# A nanobody against a DUF4864 domain from Rhodobacterales

The starting design was a 117-residue nanobody (VHH) modeled against a DUF4864 domain-containing protein from Rhodobacterales. All complexes described here were computed models, and all binding outcomes were predictions drawn from them rather than measurements. Residues are numbered sequentially along each chain, not by an antibody convention.

Target sequence: MRMMVTFGLVAALAVATLGTPAKAQKEPITGVIGAQIEAFQANDMGTAFGFASPNIRALFGTPERFATMVEQGYPMVWRPADVRYLELREVAGNLWQRVMVTDADGDIHMLDYQMIETEAGWKINAVQLIKAPGANV

Starting nanobody: EVQLVESGGGLVQPGGSLRLSCVGSGRTSSILFMGWYRQAPGQEPEFLARILLENFKEYADSVKGRFTISRDLAKSTVYLQMDYLKPEDTAVYYCNAIFMGTGDDAWGQGTQVTVSS

Computed backbone of the complex, before any changes:
């Protein structure tokens, strides 16, 4: 009684994403990262949260809690003075965009953003702070 | 792939303090959050605290102001400082790690904390 119609469309979408070269994906990916940072700067936490993946949204529940986590845990991307996009790499089937951020105090930070493609577009699924040799010891 | 080992549990009098440690080994660079849960006999597991990197911390209301989580990323270790302990804090305390990307988790074996005269 409750069985919905079958959705053959889901399988086709998944296949399409597997074939895209990493170089062609970089511009949409950096666009998403930049848009999230702009949303933080504009105090638009709903938009910023919308760029987070479903897993991240489930972990934090609300835009406000997510924004508090970013402000406290990743202050360098909360109000950066400068952002540079470095290498986009594939690791274990996942795309990672390296980002160099100059924070508001002028300090340099390196981060890796794990990016996933969903039906709603590219989403940020994880952010890892990279400790560069000789930096911030 | 990641193993978590807790230590620092034991018997303590009411009002006393304990510090729990949890050491991770294996692919610890893939960990997003580390945190602490506890479970008393016959009860549901209770979230206590979690930490992202060394800065972002969250606490359950039941332990705010008494428990402090901290993390040493270089040692792959998370700590729980427990102050002003009460008999209702008696439980097995578990370390937890949540992985980047998947949201899967790993658990330690648990360490017993007993608050009793």
């Amino acid at each position: 009684m409750r069985m919905m119609v079958t959705f053959g469309l889901v399988a086709a979408l998944a296949v399409a994403t597997l074939g895209t070269p990493a170089k062609a994906q970089k511009e949409p990916i950096t666009g998403v990262i930049g848009a999230q940072i702009e949303a933080f700067q504009a105090n638009d936490m709903g938009t910023a949260f919308g760029f987070a993946s479903p897993n991240i949204r489930a972990l934090f529940g609300t835009p406000e809690r997510f924004a508090t986590m970013v402000e406290q845990g990743y202050p360098m991307v909360w109000r950066p003075a400068d952002v540079r996009y470095l290498e986009l790499r594939e690791v274990a089937g996942n795309l990672w965009q390296r980002v160099m951020v100059t924070d508001a105090d002028g300090d340099i930070h390196m981060l890796d953003y794990q990016m996933i493609e969903t039906e709603a577009g590219w989403k940020i699924n994880a952010v890892q702070l990279i400790k560069a040799p000789g930096a911030n010891v | 792939e990641v193993q978590l080992v807790e230590s620092g549990g034991g018997l303590v009098q009411p009002g006393g303090s304990l510090r729990l440690s949890c050491v991770g080994s294996g692919r610890t660079s893939s960990i997003l959050f580390m945190g602490w849960y506890r479970q008393a006999p016959g009860q549901e597991p209770e979230f206590l605290a979690r930490i992202l990197l060394e800065n972002f911390k969250e606490y359950a209301d039941s332990v705010k102001g008494r428990f402090t989580i901290s993390r040493d990323l270089a040692k792959s270790t998370v700590y729980l400082q427990m102050d002003y302990l009460k008999p209702e804090d008696t439980a097995v305390y578990y370390c937890n790690a949540i992985f980047m990307g998947t949201g899967d988790d790993a658990w330690g074996q648990g360490t017993q904390v007993t608050v009793s005269s």

All three of the nanobody's CDR loops met the target. In CDR1, F33 rested on target F60, and S29 made a backbone hydrogen bond to target Q128. In CDR2, L52, L53 and F56 covered a largely nonpolar surface formed by target F60, T68, M69, Y74 and L129. Binder E58 formed a salt bridge with target R65, which also lay near the like charge of binder R50. In CDR3, M100 lay across the target strand bearing A126 and Q128, while G101 made backbone hydrogen bonds to target N55 and N125.

Each mutant was built from, and compared with, the best design so far, called the template. All substitutions were in the binder.

## L53→F

The first mutant put an aromatic ring in place of CDR2 residue L53, which touched target Y74 and L129. It was predicted to bind more weakly and was not kept. Its pose was uncertain, so the contacts offered no explanation.

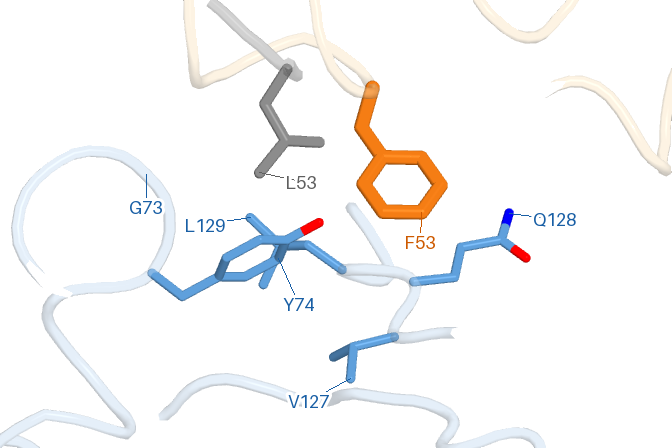
L53→F near target G73, Y74 and L129, with the old side chain in gray, the new one in orange and target residues in blue. Only one of the repeated predictions is pictured each time, with dashes for its possible hydrogen bonds; the discussion ignores those that don't recur across predictions.

## N55→T

Binder N55, also in CDR2, only grazed target Q72 and G73. With threonine there, predicted binding was weaker. The mutant could not be placed reliably on the target, and the cause remained unclear.

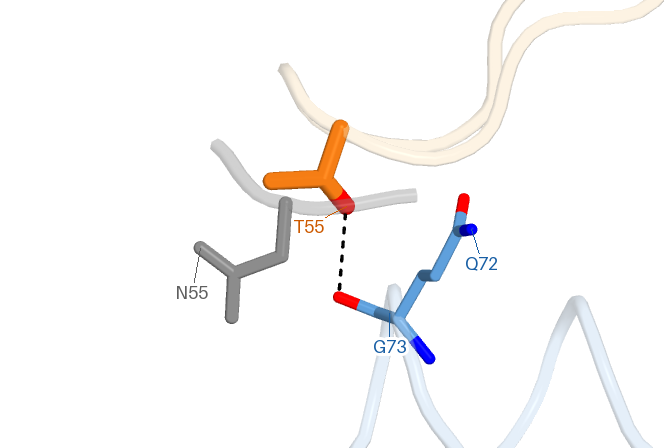
Binder N55→T beside target Q72 and G73.

## T102→H

In CDR3, T102 made marginal contact with target N55 and was exchanged for histidine. The predicted effect was negative, and no dependable pose emerged. The larger ring may have been hard to accommodate in this loop. The starting design remained the template.

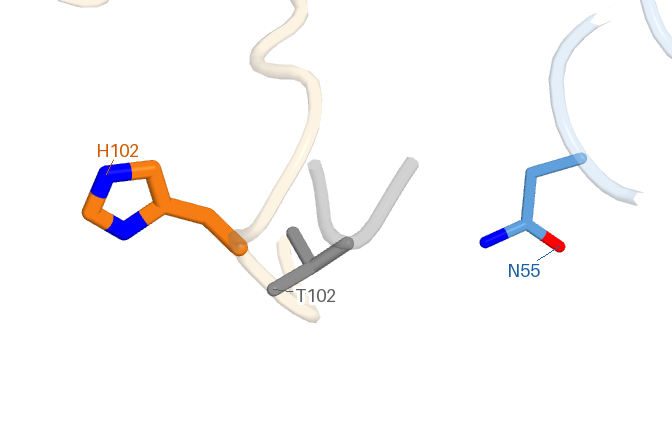
T102→H beside target N55.

## L53→F, M100→L and G103→F

This mutant combined L53→F with two CDR3 substitutions. Binder L53 had touched target Y74 and L129, M100 had lain on target A126 and Q128, and G103 had made no persistent contact. The mutant was predicted to bind much more tightly and became the template.

F53 kept the leucine's partners and added target G73, while L100 occupied the methionine's site. F103 reached target N55, I56 and L59, although binder G101 lost its hydrogen bond to target N55. Burying a ring against nonpolar helical side chains, where glycine had offered nothing, was a plausible source of the gain, but the credit belonged to the three substitutions together. Since L53→F alone had been unfavorable, its value may have depended on the CDR3 changes.

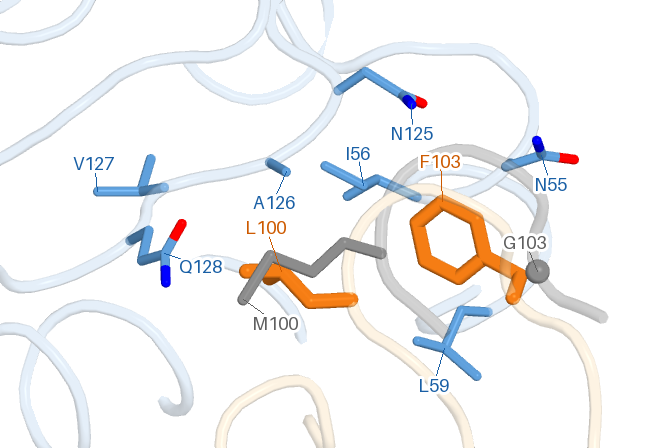
M100→L and G103→F with target N55, I56, L59, A126 and Q128.

## L52→Y

CDR2 residue L52, which had nestled against target M69 and Y74, was enlarged to tyrosine. Predicted binding was much weaker, and the complex had no well-defined arrangement. A site suited to leucine may have lacked room for a long, rigid ring and its hydroxyl.

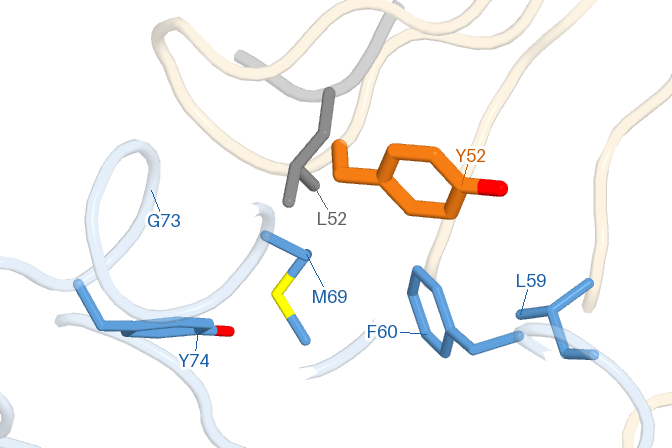
L52→Y among target L59, F60, M69 and Y74.

## F56→I, L100→V and F103→Y

Three hydrophobic contacts were altered at once. Binder F56 had lain against target T68, M69 and Q72, L100 against target A126 and Q128, and F103 against target N55, I56 and L59. The predicted effect was strongly negative, with no trustworthy pose. Two side chains had become smaller and branched near the backbone, and the third had gained a hydroxyl, but this mutant could not separate their effects.

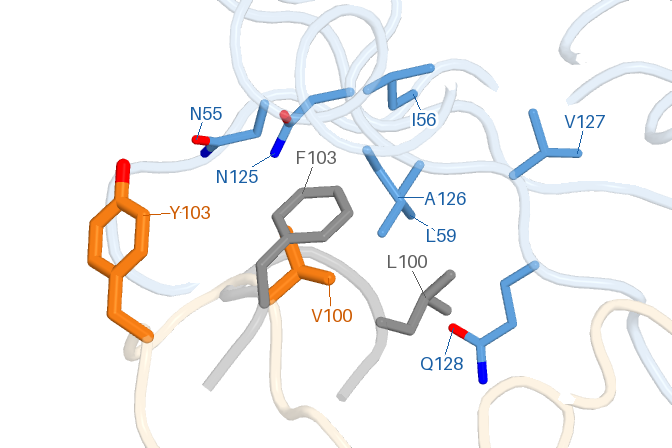
F103→Y and L100→V laid onto the template's pose, with target N55, I56, L59, A126 and Q128.

## F103→N

Here only binder F103 changed, exchanging the ring that met target N55, I56 and L59 for a small amide. This mutant was predicted to bind far more weakly and could not be positioned with confidence. Asparagine presumably could not cover the target's isoleucine and leucine, which supported the idea that the ring mattered to the template.

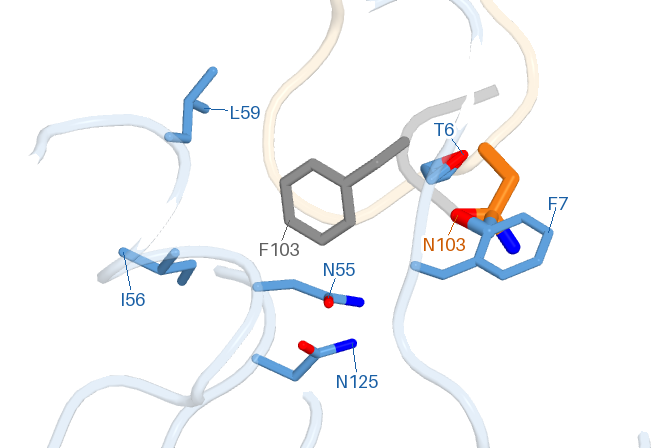
F103→N with target N55, I56, L59 and N125.

## F53→W, F56→Y and I98→L

Binder F53 had contacted target G73, Y74 and L129, F56 had contacted target T68, M69 and Q72, and CDR3 residue I98 had just brushed target L59. With all three replaced, predicted binding was essentially unchanged, and the template was retained.

W53 kept the same neighbors and hydrogen-bonded to the backbone of target G73, while Y56 added target F60. Binder L98 and R50 both settled against target L59, but F103 lost contact with it. Gains and losses may have canceled, a reminder that new contacts need not improve a design.

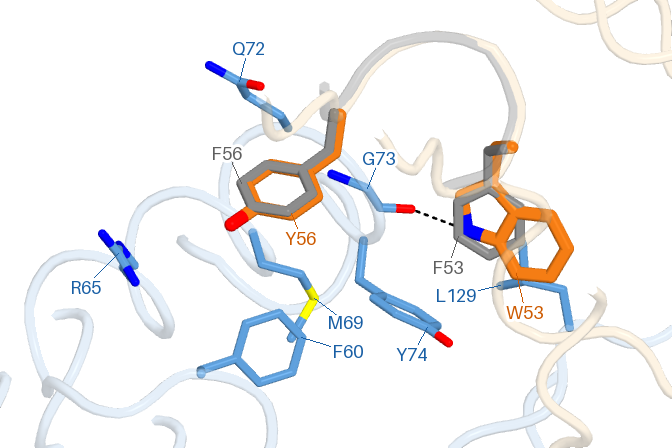
F56→Y and F53→W with target F60, M69, Q72, G73, Y74 and L129.

## F53→D

Aspartate replaced the binder ring that sat against target G73, Y74 and L129. The predicted effect was large and negative, and the model yielded no credible pose. A short carboxylate would have covered little of this patch, and shedding its water against nonpolar groups would probably have been costly.

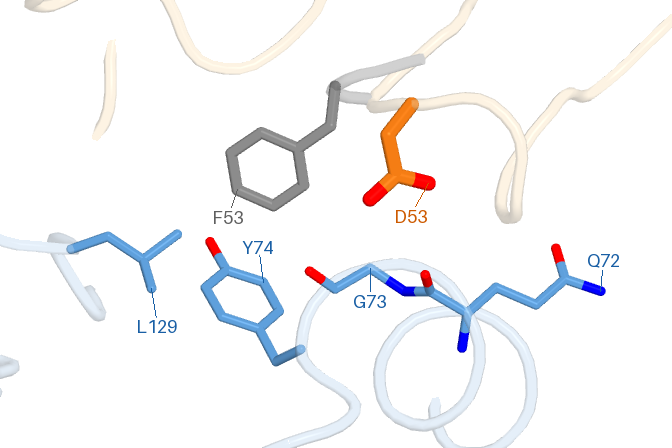
F53→D laid onto the template's pose, near target G73, Y74 and L129.

## F53→K

Lysine brought the opposite charge to the same site beside target G73, Y74 and L129. Predicted binding was much weaker.

The nanobody shifted, leaving K53 against target Q72. Binder L32 picked up target M69 as L52 lost it, F56 traded target Q72 for R65, and L100 traded target A126 for Y74. With both charges disfavored, position 53 appeared to need an uncharged, hydrophobic side chain to hold CDR2 in place.

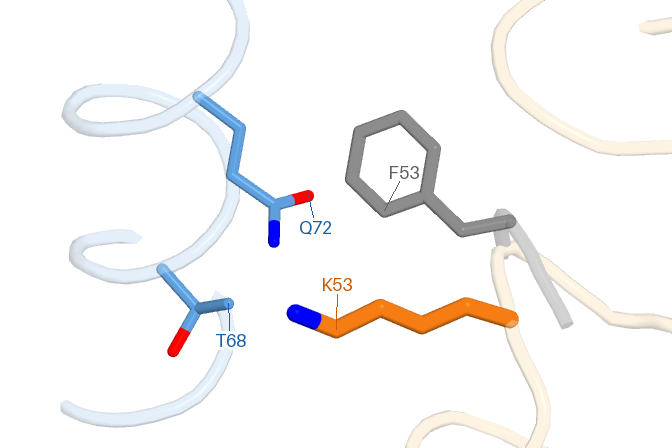
F53→K near target T68 and Q72, with the old binder laid onto the new pose.

## F56→T

Binder F56, spread over target T68, M69 and Q72, was reduced to threonine. The mutant was predicted to bind more weakly. It adopted a different pose, in which T56 made only glancing contact with target R65. The ring had probably helped to fix the nanobody's orientation on this helical surface.

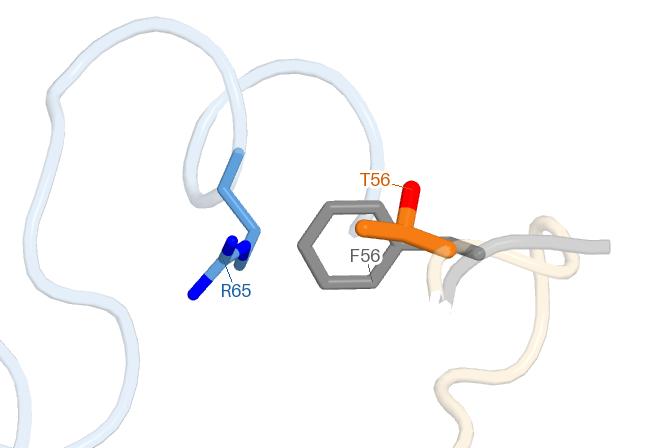
F56→T near target R65, with the old binder laid onto the new pose.

## N55→E

In the current template, binder N55 hydrogen-bonded to the backbone of target Q72. Substituting glutamate had a negative predicted effect. E55 lost the bond and scarcely reached Q72. If the partner was the backbone carbonyl, the loss made chemical sense, because a charged carboxylate has no hydrogen to donate.

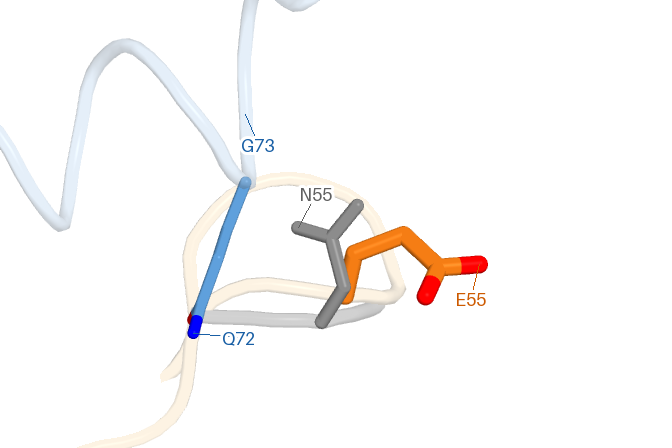
Binder N55→E beside target Q72 and G73.

## N55→G

Glycine removed the side chain of binder N55, the residue bonded to the target's Q72 backbone. Predicted binding became far weaker, and the pose was unresolved. Besides giving up a polar group, the substitution may have made the CDR2 turn too flexible.

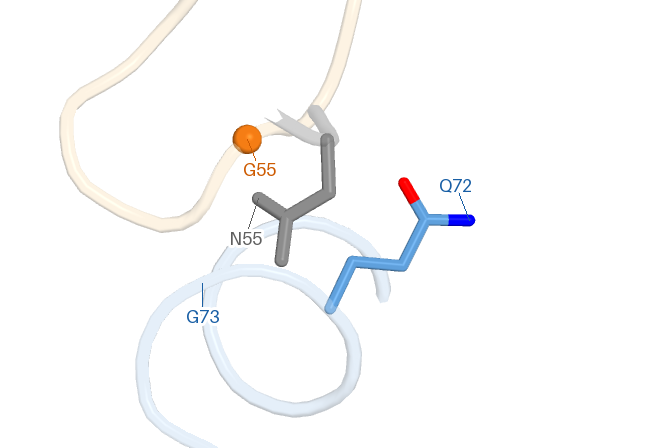
Binder N55→G laid onto the template's pose, beside target Q72 and G73.

## F33→D

CDR1 residue F33, which now rested on both L59 and F60 of the target, was changed to aspartate. The mutant was predicted to bind much more weakly, with no convincing placement. As at position 53, putting a charge in place of a ring probably spoiled a hydrophobic contact.

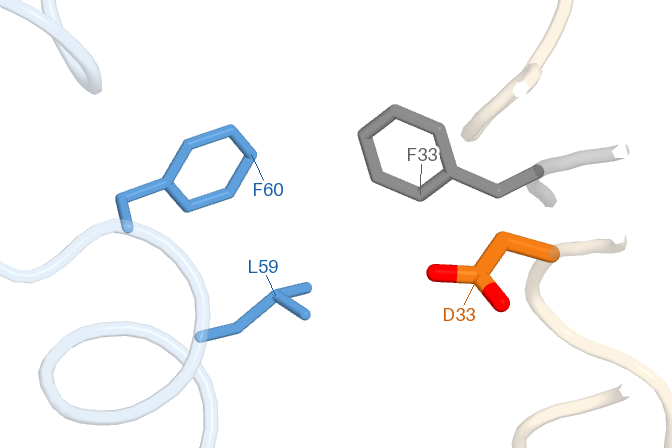
F33→D facing target L59 and F60.

## N55→T in the F53, L100, F103 background

Threonine was introduced again at binder position 55, this time replacing an asparagine that was hydrogen-bonded to the backbone of target Q72. Predicted binding was stronger, and the mutant became the template.

T55 preserved the bond, so the contacts alone did not explain the gain. Its short, branched side chain may have presented a donor with less conformational freedom. The same substitution had been unfavorable in the starting design, where position 55 only skimmed the target, suggesting that threonine helped only once the loop was seated close enough to bond.

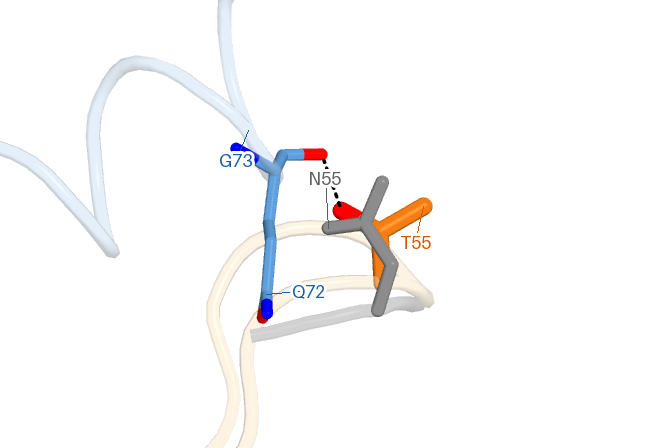
Binder N55→T in the F53, L100, F103 background, beside target Q72 and G73.

## F56→I

In the new template, binder F56 touched target F60, T68, M69 and Q72. Changing it alone to isoleucine had a strongly negative predicted effect and left the pose in doubt. Hydrophobicity was apparently not enough, and the site seemed to need the reach and flat face of a ring. This substitution could also have accounted for the loss in the earlier triple mutant that contained it, leaving L100→V and F103→Y individually untested.

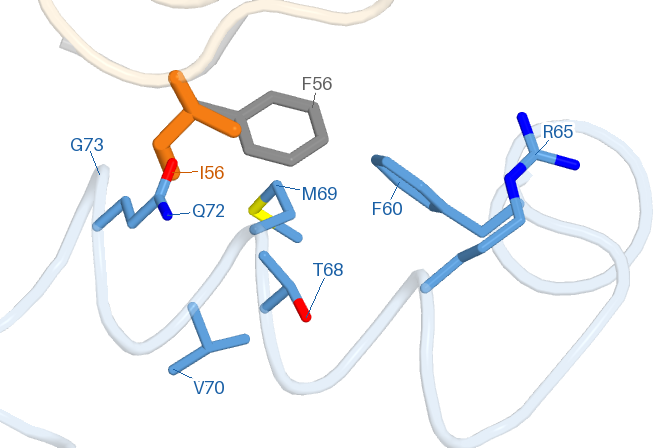
F56→I laid onto the template's pose, with target F60, T68, M69 and Q72.

## F56→Y

Tyrosine added a hydroxyl to the binder ring lying against target F60, T68, M69 and Q72. The mutant was predicted to bind more tightly and became the template.

Y56 kept the same partners. Elsewhere, binder F103 gained contact with target N125, and the salt bridge between binder E58 and target R65 disappeared. No hydrogen bond to the hydroxyl was evident, so the gain may have come from a subtle reseating of the interface. In the earlier, neutral mutant containing F56→Y, the accompanying substitutions or the different template may have masked this benefit.

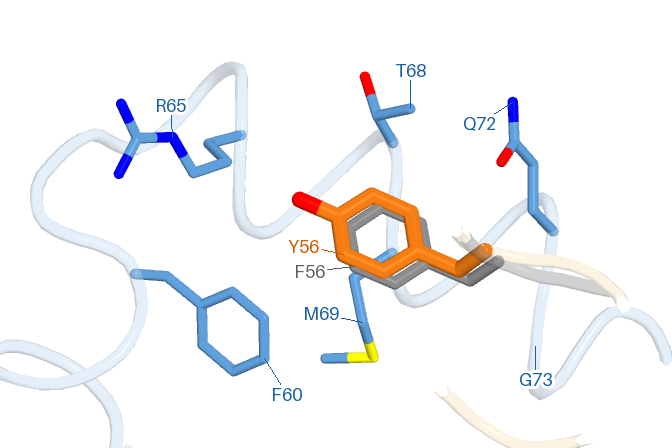
F56→Y with target F60, R65, T68, M69 and Q72.

## The resulting design

The best design overall carried L53→F, N55→T, F56→Y, M100→L and G103→F. It was predicted to bind much more tightly than the starting nanobody, and its interface was modeled with confidence.

Final nanobody: EVQLVESGGGLVQPGGSLRLSCVGSGRTSSILFMGWYRQAPGQEPEFLARILFETYKEYADSVKGRFTISRDLAKSTVYLQMDYLKPEDTAVYYCNAIFLGTFDDAWGQGTQVTVSS

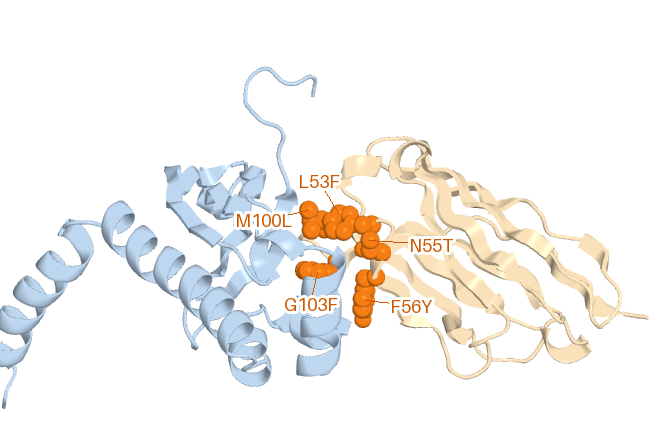
The final complex, with the target in pale blue, the binder in pale orange and the side chains that differ from the start as orange spheres.

## What the target asked of a binder

The predictions favored broad hydrophobic coverage of the target's helices by all three CDR loops. Binder F33 covered target L59 and F60, F103 covered target N55, I56, L59 and N125, and F53 lay against target G73 and Y74. Position 56 needed an aromatic ring over target F60, T68, M69 and Q72, with tyrosine preferred. Leucine suited position 52, against target M69, and served at position 100, over target A126 and Q128.

The favored polar contacts were hydrogen bonds involving backbone atoms. A small, neutral donor at binder position 55, best as threonine once the loop was seated, engaged the backbone of target Q72. Binder R50 bonded to the backbone of target L59, and the backbone of G101 to target N125. The salt bridge to target R65 appeared dispensable.

The predictions argued against aspartate at binder position 33, either charge at 53, glycine or glutamate at 55, nonaromatic side chains at 56 and asparagine at 103. They also disfavored tyrosine at 52 and, in the starting design, histidine at 102. The preferences at 53 and 55 seemed to depend on the rest of the interface, so a substitution disfavored in one template was worth testing again in another.